# Shaping a minibinder for an invasion associated locus B protein

The binder covers a surface of β-strands and adjoining loops on its target, a bacterial invasion associated locus B family protein. This surface mixes aromatic and aliphatic side chains with exposed backbone and several acidic residues.

Target sequence: MIRAPLFALPLLLAVAAPAPAQEAEGWGTGYHLGTAYAGLTNAGGAHLGVYCSDVSTPDNSAIRTGPYVLFSLPRKLALEGKAVPVTFTIDDKATTVPMGVDVEEASTAFDWGPSKAFTTDQMKALVESLRRGKTLTVGLTEPAVTAVTEPFTLAGSGAALENILDCAKR

Starting binder, 78 residues: MEVPPGEEPLIEFEVTVDGKRYRVEVYETGILRVFDAEDDELLVFYGYDDRADDPEAHRRFFEPFARFLARKFIRALQ

Predicted complex (target, then binder):
């Protein structure tokens, strides 16, 4: 175990201007930190990612292999501490996933973990629908939040999502 | 596993968990570190024996997962 000498400092400074609304980026893939991933960003700056990771936490809880899905918005919503139903509509077929919410200063992230309400097998089926589908919107409705509807292209998803299909072999 | 001398993180960001701020570093060499944002105490050191395969794409696609992962590690400490 390394005691870090302090980098104590980063003063910084990241006086970054907020990123402008991004052009849509088609499906991209990669591998890092024990994690295969495939994901994209839509024209409004929302992100959808599918991940398969071998990482374990220090308390022996594990982020196990199998598809995890993250959805994030480039804005703060008043949802922290709540699980919300997030609806994936693929070629007009809707699937609702209960997702946890983490709110940051400039973004809101939604994550799924396996549960009795939505199992790993159900998520594998959703990911297969993403591989085969042509259109996707991801949305949610909560009383205190303006309704969210985020379109994503599924062009190229078939090839990209093959990147995460083999993570369980690790 | 150690951060090589002189290496800078590929990405660095803050997360807030239960009202407390943490600073997170992710390195090209499969290292993630979490610090208390106020006093810079190292709280988590996690290493996986790999290297980012596309550092230029890393921020676009991996940072959201890195944030999620850091929150998992932080909550596991509590």
């Amino acid at each position: 175990m390394i005691r870090a000498p302090l980098f104590a400092l980063p003063l910084l400074l990241a006086v970054a201007a907020p990123a402008p609304a991004q052009e849509a980026e088609g499906w991209g893939t990669g591998y890092h930190l024990g994690t295969a991933y495939a994901g994209l960003t839509n024209a409004g700056g929302a992100h959808l990612g599918v991940y398969c990771s071998d990482v374990s936490t220090p308390d022996n809880s594990a982020i196990r292999t199998g598809p995890y899905v993250l959805f994030s918005l480039p804005r703060k919503l008043a949802l922290e501490g709540k699980a919300v139903p997030v609806t994936f509509t693929i070629d007009d077929k809707a699937t609702t996933v209960p997702m946890g919410v983490d709110v940051e200063e400039a973004s809101t992230a939604f994550d799924w973990g396996p549960s009795k309400a939505f199992t790993t097998d159900q998520m594998k089926a959703l990911v297969e629908s993403l591989r085969r589908g042509k259109t996707l919107t991801v949305g949610l409705t909560e009383p205190a939040v303006t309704a969210v509807t985020e379109p994503f292209t599924l062009a190229g998803s078939g090839a990209a999502l093959e990147n995460i299909l083999d993570c369980a072999k690790r | 596993m150690e951060v090589p001398p002189g290496e800078e993180p590929l990405i660095e960001f803050e997360v807030t968990v239960d009202g407390k701020r943490y600073r997170v570093e992710v390195y090209e060499t499969g290292i993630l570190r979490v610090f208390d944002a106020e006093d810079d105490e190292l709280l988590v050191f996690y290493g996986y024996d790999d290297r980012a395969d596309d550092p230029e794409a890393h921020r676009r696609f991996f940072e959201p997962f890195a944030r999620f992962l850091a929150r998992k590690f932080i909550r596991a400490l509590q």

All structures and effects described here are model predictions, untested by experiment. Each mutant is made from the current lead, initially the starting binder, and compared with it.

## Mutant 1

With arginine in place of Phe68, predicted affinity stands below that of the current lead. On the binder's helix, Phe68 rests against target Ile63, Tyr68 and Asp111. Arginine forms a salt bridge with Asp111 but loses Ile63, so the charge pair apparently cannot repay the lost aromatic packing.

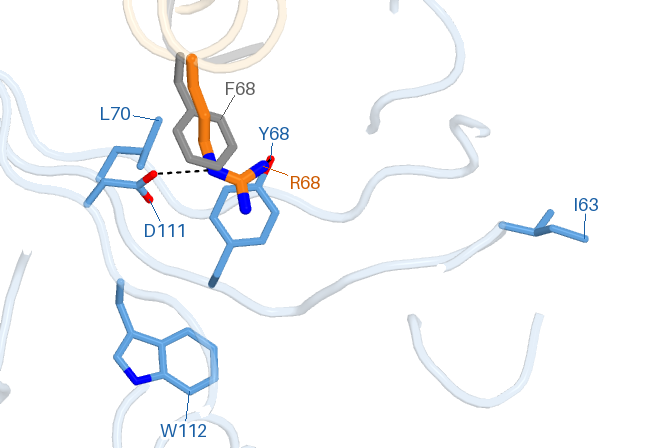
Arginine (orange) in place of Phe68 (gray), with target residues including Ile63, Tyr68 and Asp111 in blue. Each close-up shows one of several predicted models, with close polar atoms joined by dashes; the text follows the consensus of the predictions, so the two can differ.

## Mutant 2

Here is the call for proline in place of Ala52 and histidine in place of Phe61: predicted binding is up. Loop position 52 touches target His32 either way. On the helix, His61 still lies against target Gly28 and Tyr37, and adds hydrogen bonds to Gly39 and His47. A polar ring may suit the exposed backbone here, though neither mutation is tested alone. Both carry forward.

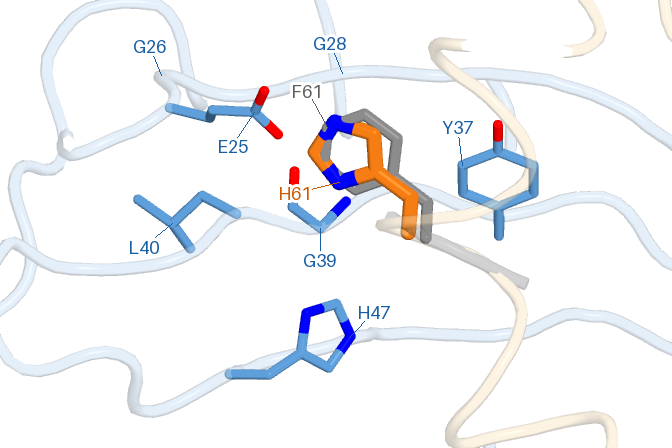
Histidine in place of Phe61, with target Gly28, Tyr37, Gly39 and His47.

## Mutant 3

The thing to know about threonine in place of Tyr27 and isoleucine in place of Pro52 is that together they weaken the modelled interaction. Strand position 27 keeps its backbone hydrogen bond to target His32, and position 52 still touches that residue. These contacts leave the decline unexplained.

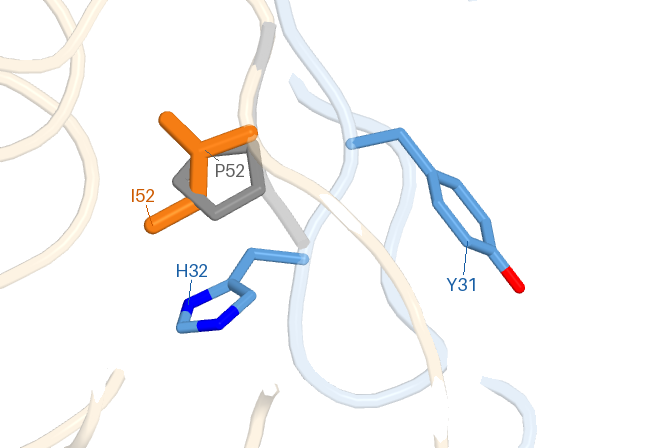
Isoleucine in place of Pro52, with target Tyr31 and His32.

## Mutant 4

With leucine in place of Asp50 and aspartate in place of Phe65, the interface is expected to become far weaker. In the lead, loop residue Asp50 hydrogen-bonds to the backbone of target Leu33 and Gly34, while helix residue Phe65 sits against target Thr35, Tyr51 and Leu70. The mutant cannot be placed reliably. Losing those bonds and burying a charge could both contribute.

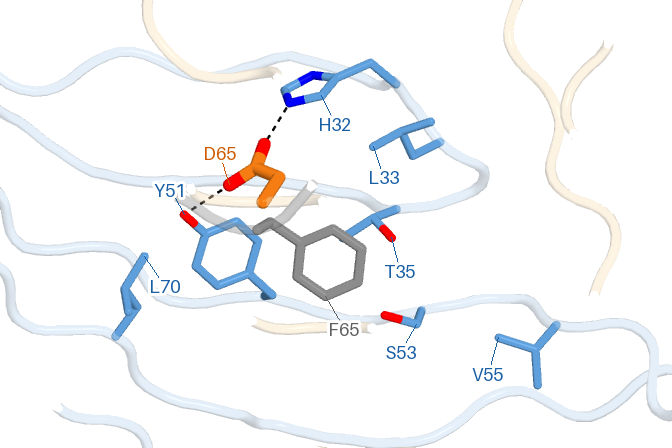
Aspartate in place of Phe65, with target Thr35, Tyr51 and Leu70.

## Mutant 5

With isoleucine in place of Asp50 and leucine in place of Phe62, computed affinity stands far below the current lead's. Isoleucine cannot make aspartate's side-chain hydrogen bonds. On the helix, Phe62 spans target His32, Leu33, Thr35 and Tyr37, whereas leucine reaches only His32. Either loss may matter.

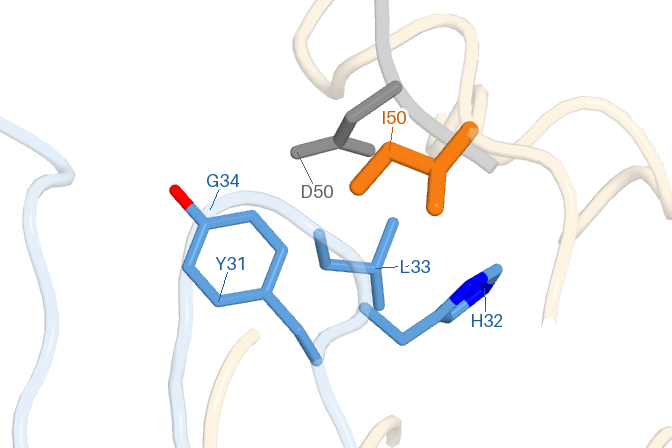
Isoleucine in place of Asp50, with target Tyr31 through Gly34.

## Mutant 6

For serine in place of Tyr48, proline in place of Arg60 and aspartate in place of His61, the call is that predicted binding is down. Loop position 48 gives up target Leu33 and Val55, position 60 loses its salt bridge to target Glu25, and Asp61 rests only against target His47. The binder also shifts, so the cause is hard to assign.

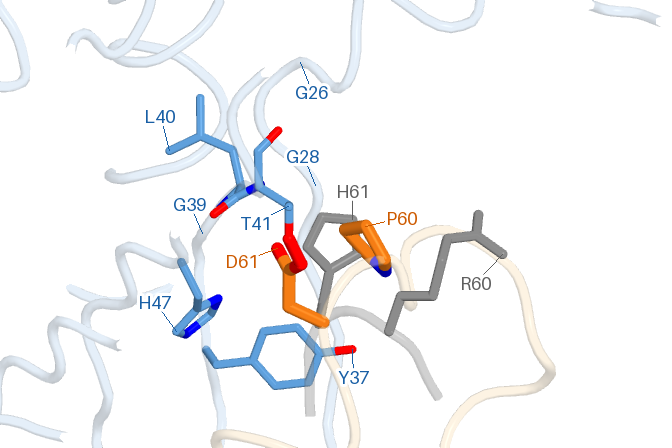
Aspartate in place of His61 and proline in place of Arg60, with target Gly28, Tyr37 and His47.

## Mutant 7

Isoleucine in place of Glu14 and phenylalanine in place of Asp50 greatly weaken the predicted interaction. Strand position 14 only grazes target Glu104 either way. Phe50 touches target Tyr31 but loses the hydrogen bonds to His32, Leu33 and Gly34, making it the likelier cause.

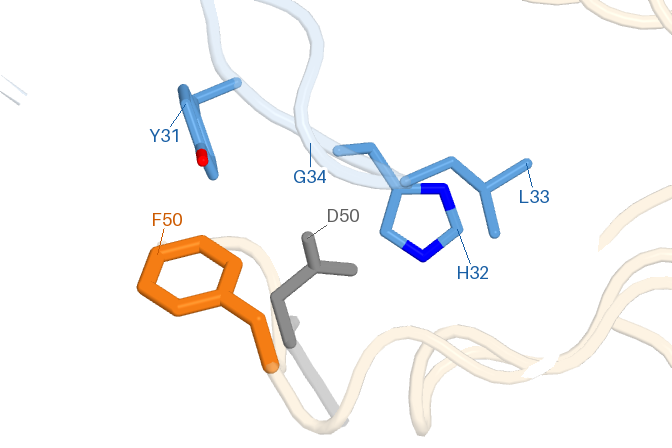
Phenylalanine in place of Asp50, with target Tyr31 through Gly34.

## Mutant 8

With tyrosine in place of Phe65, the modelled interface becomes neither stronger nor weaker. The ring stays on target Tyr51 but leaves Thr35 and Leu70, while binder Phe68 gains contact with Tyr51. The hydroxyl seems tolerated, but the lead keeps phenylalanine.

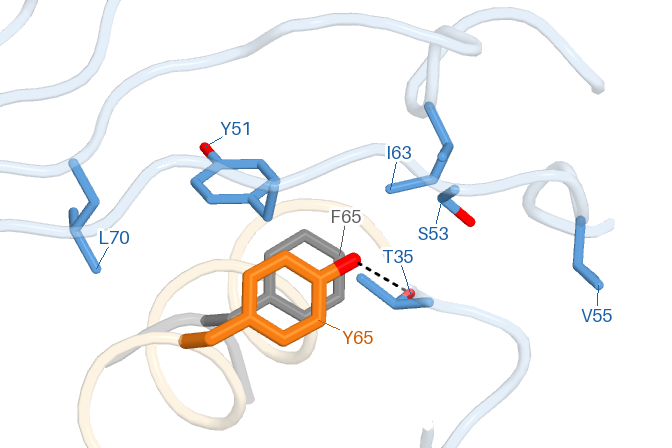
Tyrosine in place of Phe65, with target Thr35, Tyr51 and Leu70.

## Mutant 9

With glutamate in place of Thr16 and phenylalanine in place of His58, predicted affinity falls far below the current lead's. Strand position 16 loses its backbone hydrogen bond to target Glu104, perhaps through charge repulsion. Helix position 58 still touches target His32 but no longer hydrogen-bonds to it or Tyr37, consistent with a ring lacking polar atoms.

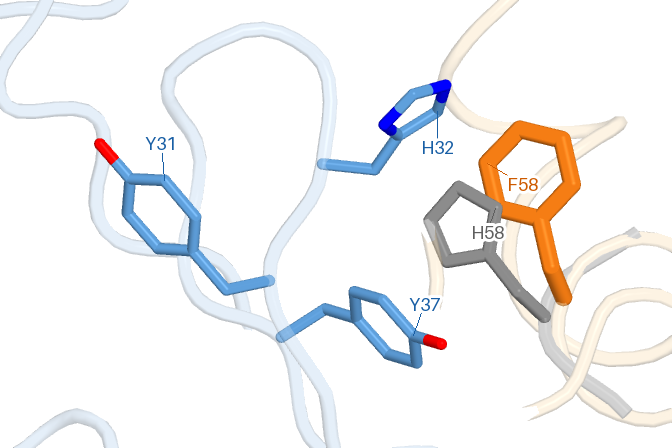
Phenylalanine in place of His58, with target Tyr31, His32 and Tyr37.

## Mutant 10

Here is the call for leucine in place of Arg51: computed binding is down. Both side chains merely brush target Tyr31 and His32 from a binder loop, so direct contacts offer no clear explanation.

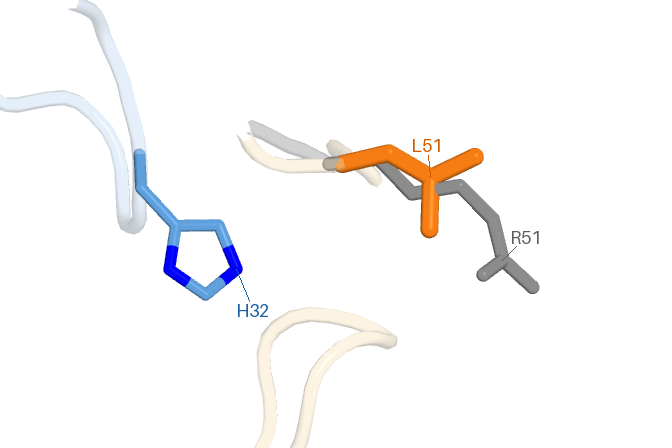
Leucine in place of Arg51, with target His32.

## Mutant 11

Serine in place of His58, tyrosine in place of Phe65 and arginine in place of Lys72 together strengthen the predicted interaction. All lie on the helix. Ser58, though small, keeps hydrogen bonds to target His32 and Tyr37. Tyr65 trades target Leu70 for Ser53 and Tyr68, and position 72 moves from target Ile63 to Thr57. Tyrosine alone is neutral, so the gain probably involves the other mutations or the combination. All three carry forward.

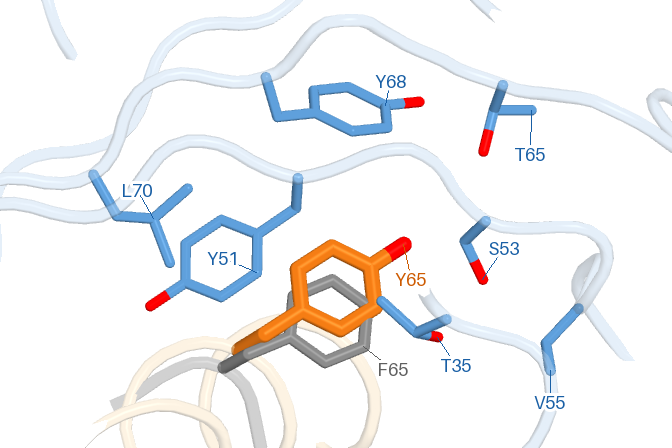
Tyrosine in place of Phe65, with target Thr35, Tyr51, Ser53 and Tyr68.

## Mutant 12

With aspartate in place of Leu10 and alanine in place of Pro64, the interface is predicted to become much weaker. Helix position 64 loses its packing against target His47, and the binder shifts, shedding backbone hydrogen bonds to target His32 and Glu104. Leu10 hardly meets the target, so a charge there might instead disturb the binder's own sheet.

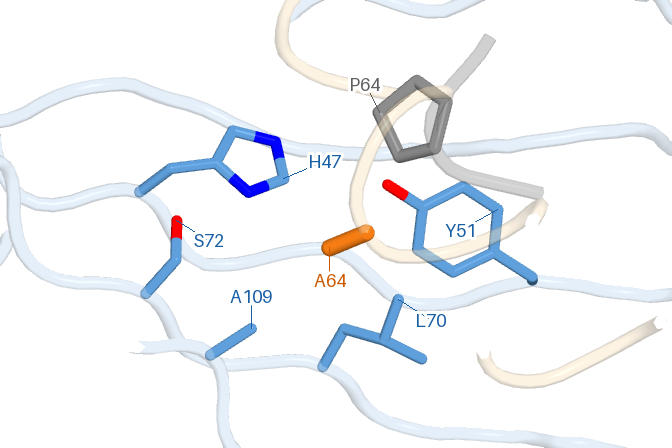
Alanine in place of Pro64, with target His47, Leu70 and Ala109.

## Mutant 13

With threonine in place of Arg60, expected affinity stands about level with the current lead's. A backbone hydrogen bond to target His47 gives way to glancing contact with Thr41 and His47, suggesting some tolerance at this helix position. Arg60 stays.

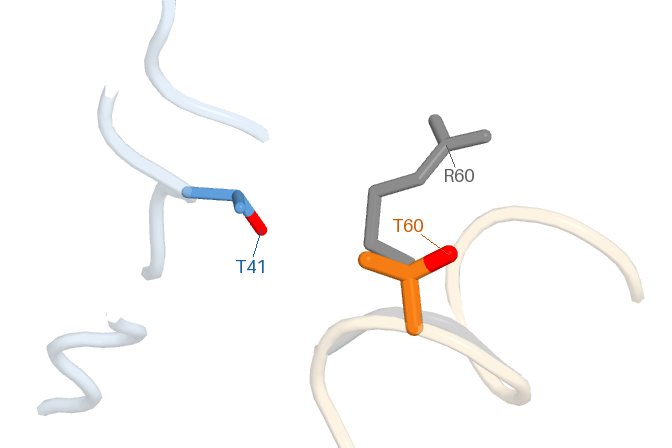
Threonine in place of Arg60, with target Thr41.

## Mutant 14

The call for alanine in place of Pro52 is that predicted binding is up. This restores the starting residue, which also touches target His32. Next door, binder Asp53 gains contact with target Gly30 and a backbone-to-backbone hydrogen bond with Tyr31, perhaps because the loop is freer without proline. The result hints that His61 drives the gain in mutant 2. Ala52 is kept.

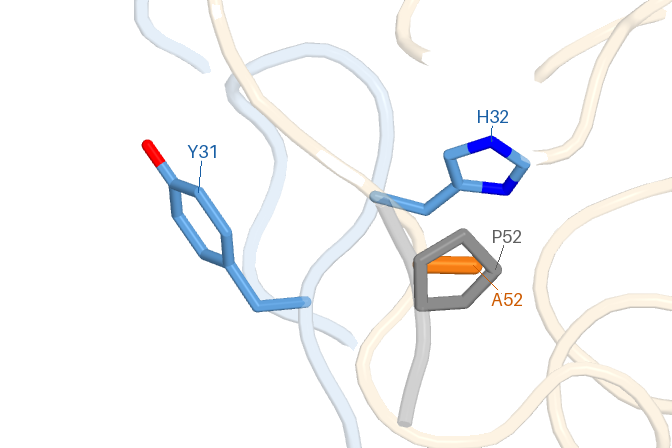
Alanine in place of Pro52, with target Tyr31 and His32.

## Mutant 15

The thing to know about serine in place of Thr16 is that it leaves the modelled interaction essentially alone. The side-chain hydrogen bond to target Glu104 disappears, but the backbone one persists and may be sufficient. The lead retains threonine.

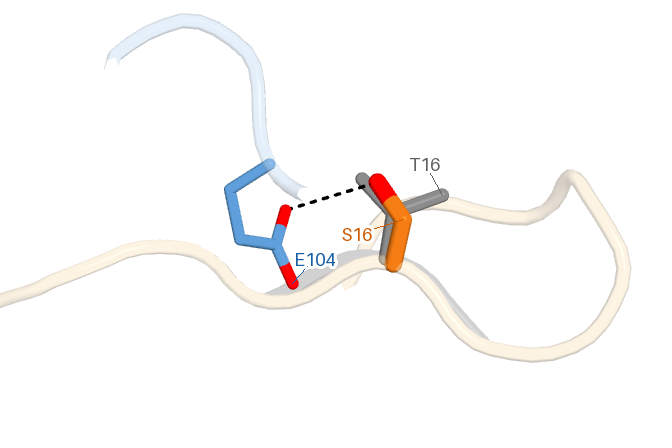
Serine in place of Thr16, with target Glu104.

## Mutant 16

With proline in place of Phe62, the computed interface becomes far weaker, and no dependable bound arrangement emerges. Proline removes the ring that covers target His32, Leu33, Thr35 and Tyr37, and may also distort the helix.

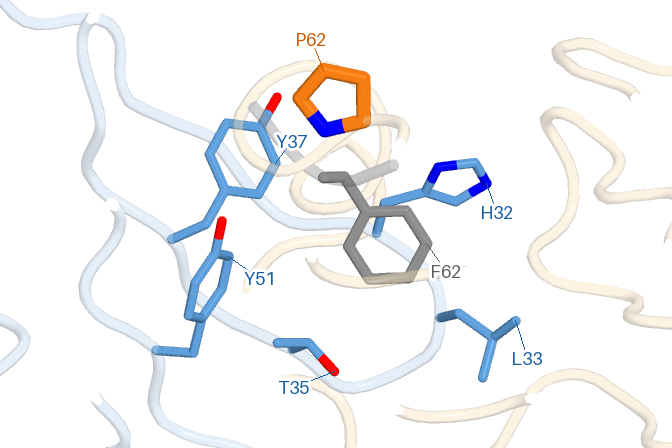
Proline in place of Phe62, laid onto the earlier design's pose, with target His32, Leu33, Thr35 and Tyr37.

## What this target wants

The best design is mutant 14, predicted to bind far better than the start. It carries Ser58, His61, Tyr65 and Arg72 as its changes.

Final sequence: MEVPPGEEPLIEFEVTVDGKRYRVEVYETGILRVFDAEDDELLVFYGYDDRADDPEASRRHFEPYARFLARRFIRALQ

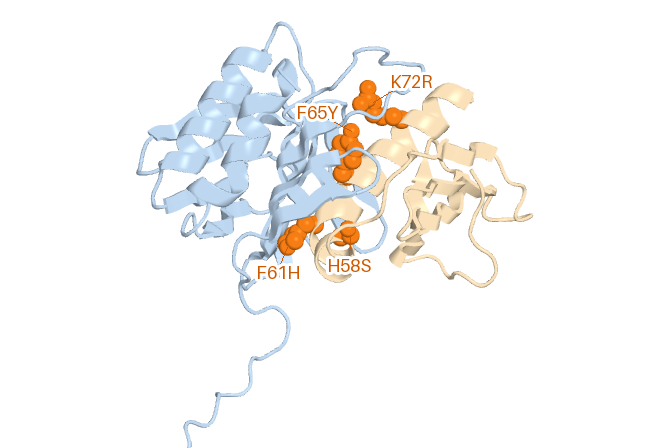
The final complex, with the target pale blue, the binder pale orange and side chains that differ from the start as orange spheres.

The predictions favor a binder helix with aromatic side chains facing the target's strands: phenylalanine at 62 and 68, and tyrosine or phenylalanine at 65. Beside these they favor hydrogen-bonding residues, namely histidine at 61, serine or histidine at 58, and Asp50 against the backbone of target Leu33 and Gly34, although this evidence comes from combined mutations. Alanine is preferred to proline at 52, and arginine to leucine at 51. Binder Arg71, Arg72 and Arg75 pair with acidic target residues, but their individual value is untested.

The predictions argue against proline at 62 and arginine at 68. Less directly, they also disfavor hydrophobic residues at 50, phenylalanine at 58, alanine at 64, and acidic residues at 10, 16, 61 or 65.